Student: The target is the bleomycin resistance protein from Acinetobacter: MQDYISANLPAIDFDHTRKFYAFLGFQCDYQSAEWMILSKDSLLVEFFHHPNLNPKESWFSACLRTHVLQDLFHFWQGLDWAQFPEARITEIQYLEEIDMFCVIDPNGSLIRCIQLD

The starting design is an 81-residue minibinder: MSFEEQIELLKQLFIEAGKSEEEAQEIVDKGLDLAQEELEQAGVDSYDEYLLLAVTLLIVFLANLIGEDPNEYMDNFFKNN

Here is the predicted structure of the unmutated complex.
Amino acid sequence: MQDYISANLPAIDFDHTRKFYAFLGFQCDYQSAEWMILSKDSLLVEFFHHPNLNPKESWFSACLRTHVLQDLFHFWQGLDWAQFPEARITEIQYLEEIDMFCVIDPNGSLIRCIQLD
Amino acid sequence: MSFEEQIELLKQLFIEAGKSEEEAQEIVDKGLDLAQEELEQAGVDSYDEYLLLAVTLLIVFLANLIGEDPNEYMDNFFKNN
Repeated sequence: MQDYISANLPAIDFDHTRKFYAFLGFQCDYQSAEWMILSKDSLLVEFFHHPNLNPKESWFSACLRTHVLQDLFHFWQGLDWAQFPEARITEIQYLEEIDMFCVIDPNGSLIRCIQLD
Repeated sequence: MSFEEQIELLKQLFIEAGKSEEEAQEIVDKGLDLAQEELEQAGVDSYDEYLLLAVTLLIVFLANLIGEDPNEYMDNFFKNN
């Protein structure tokens, strides 16, 4: 296994955050009172407990880079987002040779999803 | 519209939302600083990706400031600019 660095994002409530990311296809690899690790295929994201976070004032973000952006987008866009009314997905934007869509999770974190060449 | 032009537009929109010139510039600078820090940590050396991250962070912050849905606002922003 090569060395890596992972995203570390806030979670107001681990149960709610875990359910949201499970809705996106993630599984929980580890959870303690203050730290949680979720994964989907080769994607890995970590969370620290931040119960007092105001999601509308958050500047937290992470970047998800994928070779299959269109497949990921269509999978996620086709889900029933009414289950998580505080979370959002954008359209795919084609910007200066960067293909991107975004997810804003229930904690206000911005997840940028970018096509790898 | 270039990403640099979008950043200047966003600064103007912060002013229209009630920020002073100085406050609007401080918000823009924070978005740029956070974008730089994230891409340096990720080892990404792309000026376009740096500016795009700053633009997206600023769009989300602006939408929340003015009470709009950030994703809908972002879609409209990129569609119109």

Where do they meet?

Tutor: The binder's helices cover target strands bearing Leu95, Met100, Ile104 and Arg112, and loops bearing Trp59 and Arg88. All structures and outcomes here are computed predictions, unverified by measurement.

Student: Each round alters the best design so far, the template. Is the effect of tryptophan in place of Asp69 on affinity positive, negative or null?

Tutor: Strongly negative, as predicted. Asp69, in a binder loop, forms a salt bridge with the target's Arg88. The variant has no reliable placement, possibly because that charge pairing is gone.

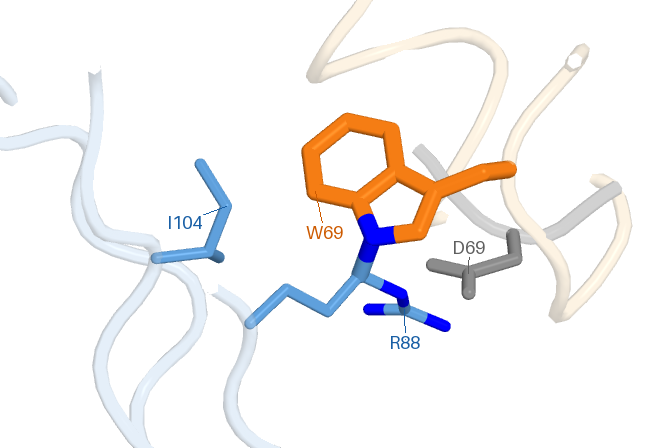
Tryptophan (orange) in place of Asp69 (gray), with target Arg88 and Ile104 (blue). Each close-up shows one of several predicted models, with close polar atoms joined by dashes; the description keeps to bonds found in a majority of the models.

Student: Does valine in place of Ile27 count as a gain in binding?

Tutor: No, predicted binding is neutral. Either side chain on helix 2 rests against the target's Trp59, so the extra carbon seems dispensable. The template keeps isoleucine.

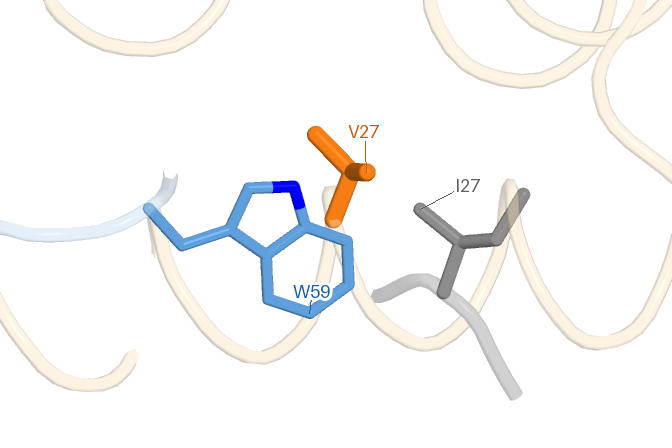
Valine in place of Ile27, with target Trp59.

Student: Does tryptophan in place of Leu53 tend to improve or spoil binding?

Tutor: It is expected to spoil it badly. Leu53, on helix 3, lies against the target's Arg112. With tryptophan no convincing complex emerges, suggesting too little room for the rings.

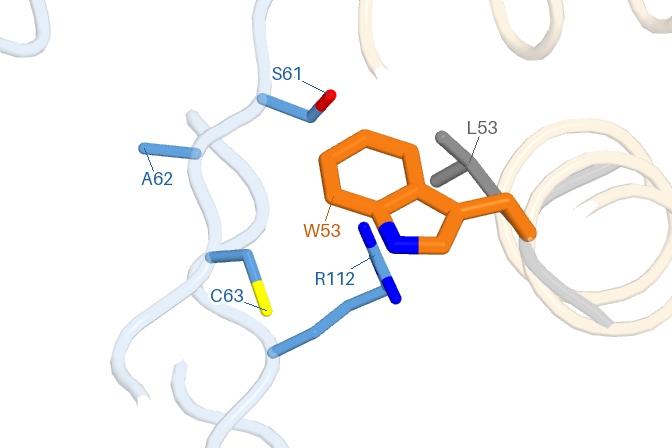
Tryptophan in place of Leu53, overlaid on the template's pose, with target Ser61 and Arg112.

Student: What happens if we go with histidine in place of Glu38?

Tutor: Modelled binding gets weaker. From helix 2, Glu38 hydrogen-bonds to target Ser61 and pairs with target Arg112. Histidine instead bonds to the target's Arg65 and touches its Ile114, an arrangement that may fit less comfortably.

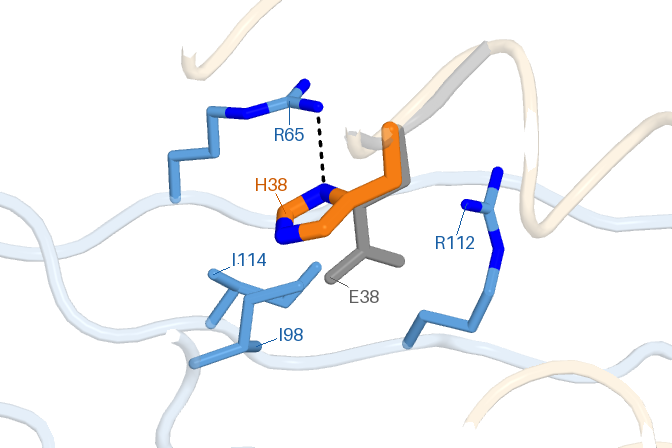
Histidine in place of Glu38, overlaid in the variant's pose, with target Arg65, Arg112 and Ile114.

Student: What's the verdict on histidine in place of Asp48?

Tutor: Indifferent: no real predicted change. Asp48, on helix 3, only grazes the target's Glu96 and Ile98. Histidine hydrogen-bonds to that glutamate, and binder Lys19 gains a salt bridge with target Glu57, but competition from water may offset both. The template stands.

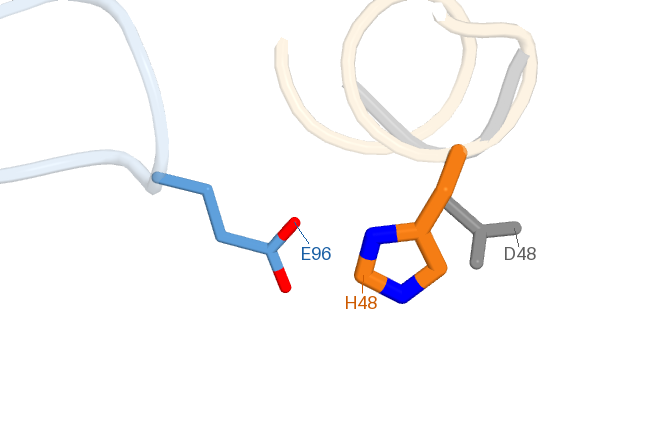
Histidine in place of Asp48, overlaid in the variant's pose, with target Glu96.

Student: Is isoleucine in place of Asp69 positive, negative or null for affinity?

Tutor: Sharply negative in the prediction. As with tryptophan, the binder finds no dependable position. Neither hydrophobic residue can match aspartate's attraction to the target's Arg88, which probably explains both results.

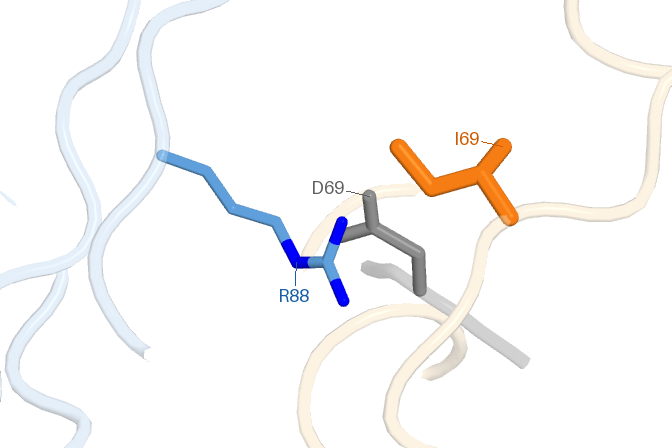
Isoleucine in place of Asp69, with target Arg88.

Student: Should alanine in place of Leu53 be considered a gain-of-binding variant?

Tutor: Yes, a large predicted gain, and it becomes the template. Alanine still touches target Arg112, which binder Thr56 now reaches too, while binder Leu57 and Val60 meet target Leu110. A small side chain apparently lets helix 3 settle closer, which also fits the tryptophan result.

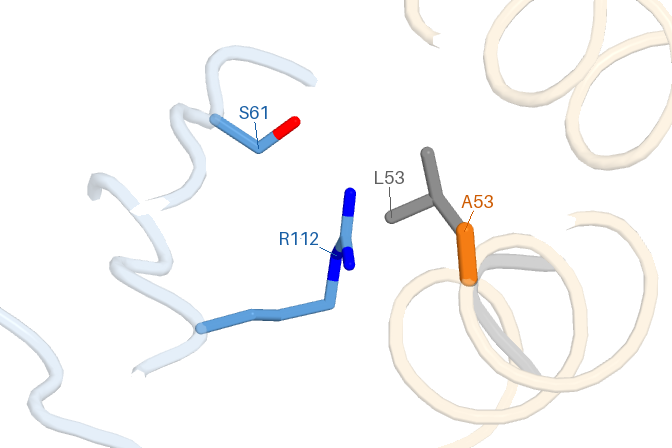
Alanine in place of Leu53, with target Ser61 and Arg112.

Student: Does phenylalanine in place of Val60 improve or spoil binding?

Tutor: It is predicted to spoil it severely. Valine, on helix 3, fits against the target's Ile104 and Leu110. Phenylalanine keeps both and adds target Gly108, but binder Glu38 loses its bond to target Ser61. The ring may wedge the surfaces apart.

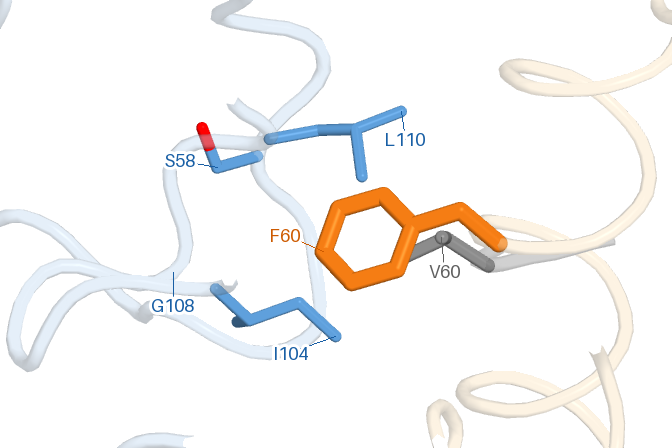
Phenylalanine in place of Val60, with target Ile104, Gly108 and Leu110.

Student: What happens with valine in place of Leu58?

Tutor: Computed binding weakens. Leucine reaches from helix 3 to the target's Trp59, which the shorter valine hardly brushes. Binder Leu57 also loses that ring, and binder Phe3 leaves target Leu95 and Glu96. New contacts elsewhere apparently cannot compensate.

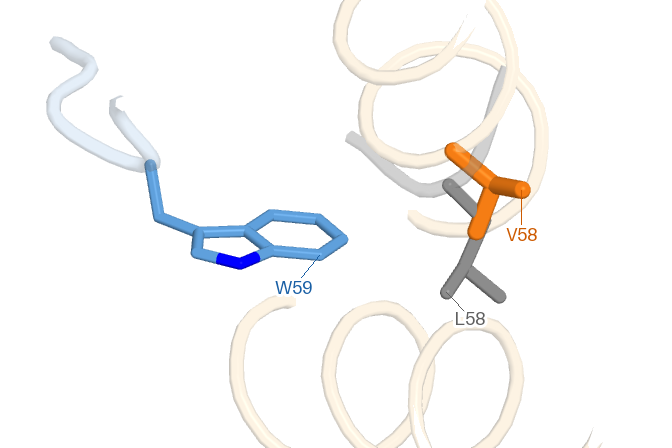
Valine in place of Leu58, with target Trp59.

Student: What's the verdict on glycine in place of Glu38?

Tutor: Unfavorable: much weaker predicted binding. The links to target Ser61 and Arg112 vanish, and binder Thr56 parts from target Met100. Glycine's flexibility may also loosen helix 2, so the lost contacts need not be the cause.

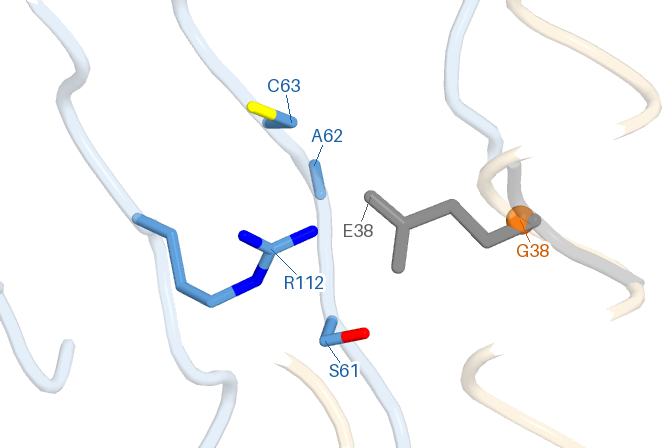
Glycine in place of Glu38, with target Ser61 and Arg112.

Student: Is the effect of leucine in place of Lys30 positive, negative or null?

Tutor: The predicted effect is strongly negative. Both residues lean on the target's Trp59 from helix 2, so the contacts don't explain it. Lysine's charge might interact favorably with the aromatic ring, but that is conjecture.

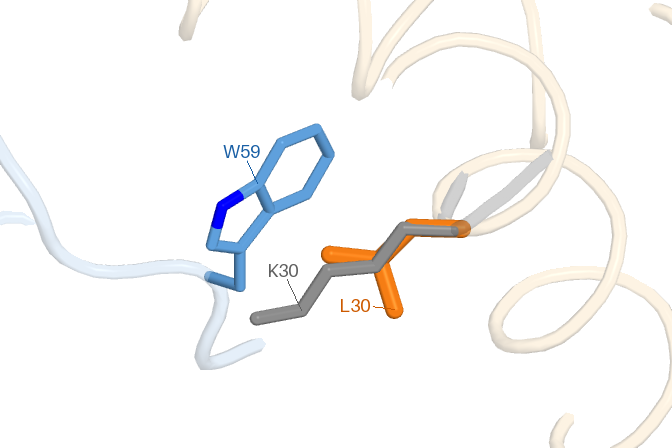
Leucine in place of Lys30, with target Trp59.

Student: Does glutamine in place of Phe61 gain binding?

Tutor: Yes, it is predicted to, and it joins Ala53 in the template. Phenylalanine, on helix 3, simply rests on the target's Trp59. Glutamine keeps that contact and hydrogen-bonds to both Trp59 and the backbone of target Ser58, while binder Met74 gains target Thr90. The amide seems to satisfy polar groups that a phenyl ring cannot.

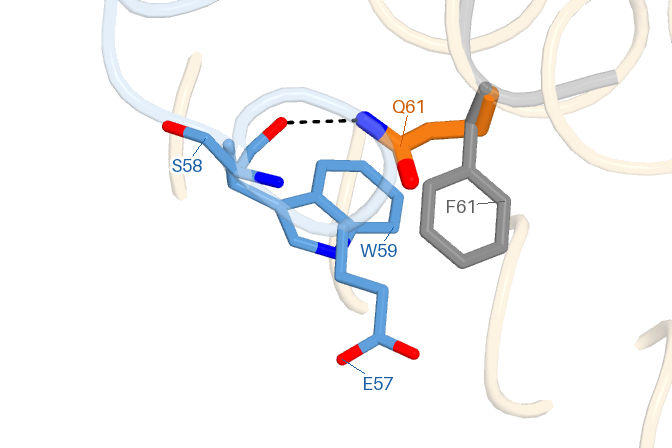
Glutamine in place of Phe61, with target Ser58 and Trp59.

Student: Would tryptophan in place of Gly31 tend to improve or spoil binding?

Tutor: Spoil it greatly, by the prediction. Gly31, on helix 2, just skims the target's Trp59, and the variant has no trustworthy placement. The added bulk probably intrudes on space the target's ring needs.

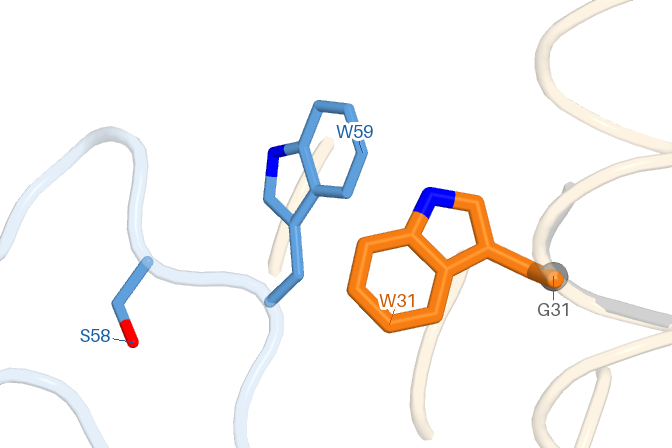
Tryptophan in place of Gly31, with target Ser58 and Trp59.

Student: What if we go with phenylalanine in place of Leu52?

Tutor: Modelled binding gets far weaker. Both residues touch the target's Leu95, Ile98 and Met100 from helix 3. However, binder Phe3, Thr56 and Asp75 lose their respective links to target Glu96, Met100 and Gln93, suggesting that the larger ring displaces its surroundings.

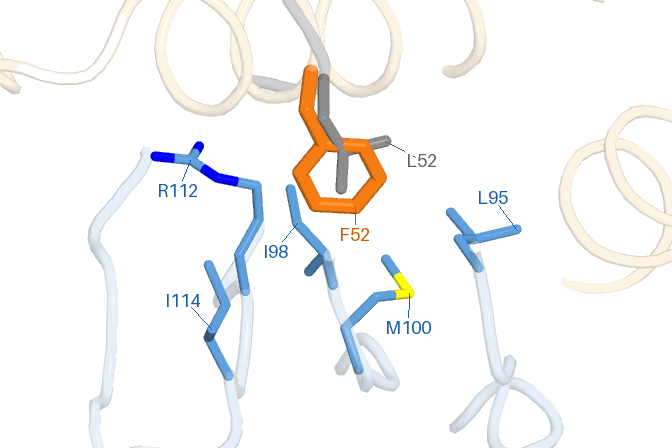
Phenylalanine in place of Leu52, with target Leu95, Ile98 and Met100.

Student: And the verdict on serine in place of Glu38?

Tutor: Indifferent: predicted binding is about the same, and the template keeps glutamate. Serine gives up the bond to target Ser61 and scarcely reaches target Arg112. Those interactions therefore look dispensable, and histidine and glycine more likely suffer from shape and flexibility, respectively.

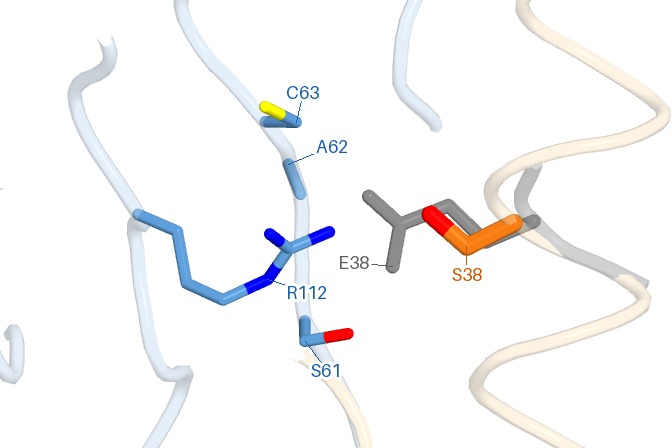
Serine in place of Glu38, with target Ser61 and Arg112.

Student: Is tyrosine in place of Gln61 positive, negative or null?

Tutor: Negative for predicted affinity. Tyrosine still touches the target's Trp59 but loses the hydrogen bonds to it and to target Ser58, and binder Met74 leaves target Thr90. Its hydroxyl presumably cannot sit where the amide does.

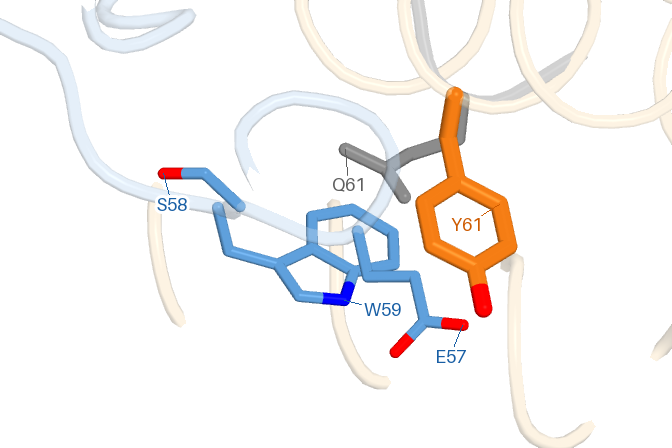
Tyrosine in place of Gln61, with target Ser58 and Trp59.

Student: Is alanine in place of Asn71 a gain-of-binding substitution?

Tutor: Yes, computed binding improves, and the template takes it. Asn71, on helix 4, bonds to the backbone of target Arg88 and touches that residue, Ile89, Thr90 and Ile104. Alanine keeps only the packing against Arg88 and Thr90, so contacts don't explain the gain. It may stabilize the helix or cost less to bury.

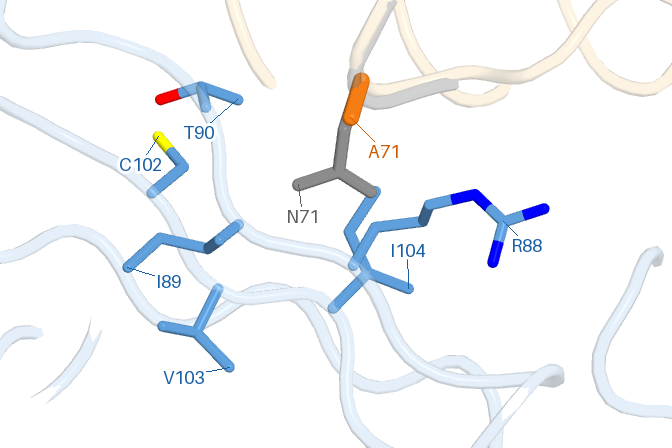
Alanine in place of Asn71, with target Arg88, Ile89, Thr90 and Ile104.

Student: Which design is best overall?

Tutor: The one carrying Ala53, Gln61 and Ala71, predicted to bind far better than the start: MSFEEQIELLKQLFIEAGKSEEEAQEIVDKGLDLAQEELEQAGVDSYDEYLLAAVTLLIVQLANLIGEDPAEYMDNFFKNN

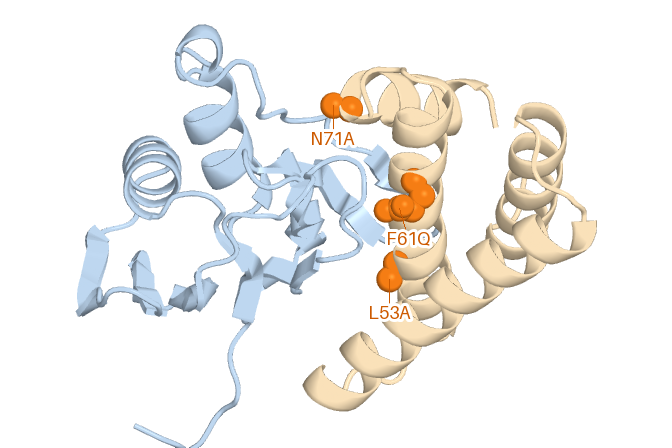
The final complex, with the target pale blue, the binder pale orange and side chains that differ from the start as orange spheres.

Student: So what does this target want from a binder?

Tutor: The predictions favor a closely fitting helix 3 over the target's strands, with a small alanine at binder position 53 and aliphatic Leu52 and Val60. Around the target's Trp59, they favor binder Lys30, the reach of Leu58 and a hydrogen-bonding Gln61. Near the target's Arg88, they favor the binder's negatively charged Asp69 and compact Ala71.

Binder positions 27 and 48 tolerate the substitutions tried, while 38 accepts glutamate or serine but fares worse with histidine or glycine. The predictions argue against hydrophobic replacements at 30 and 69, and against aromatic bulk at 31, 52, 53, 60 and 61.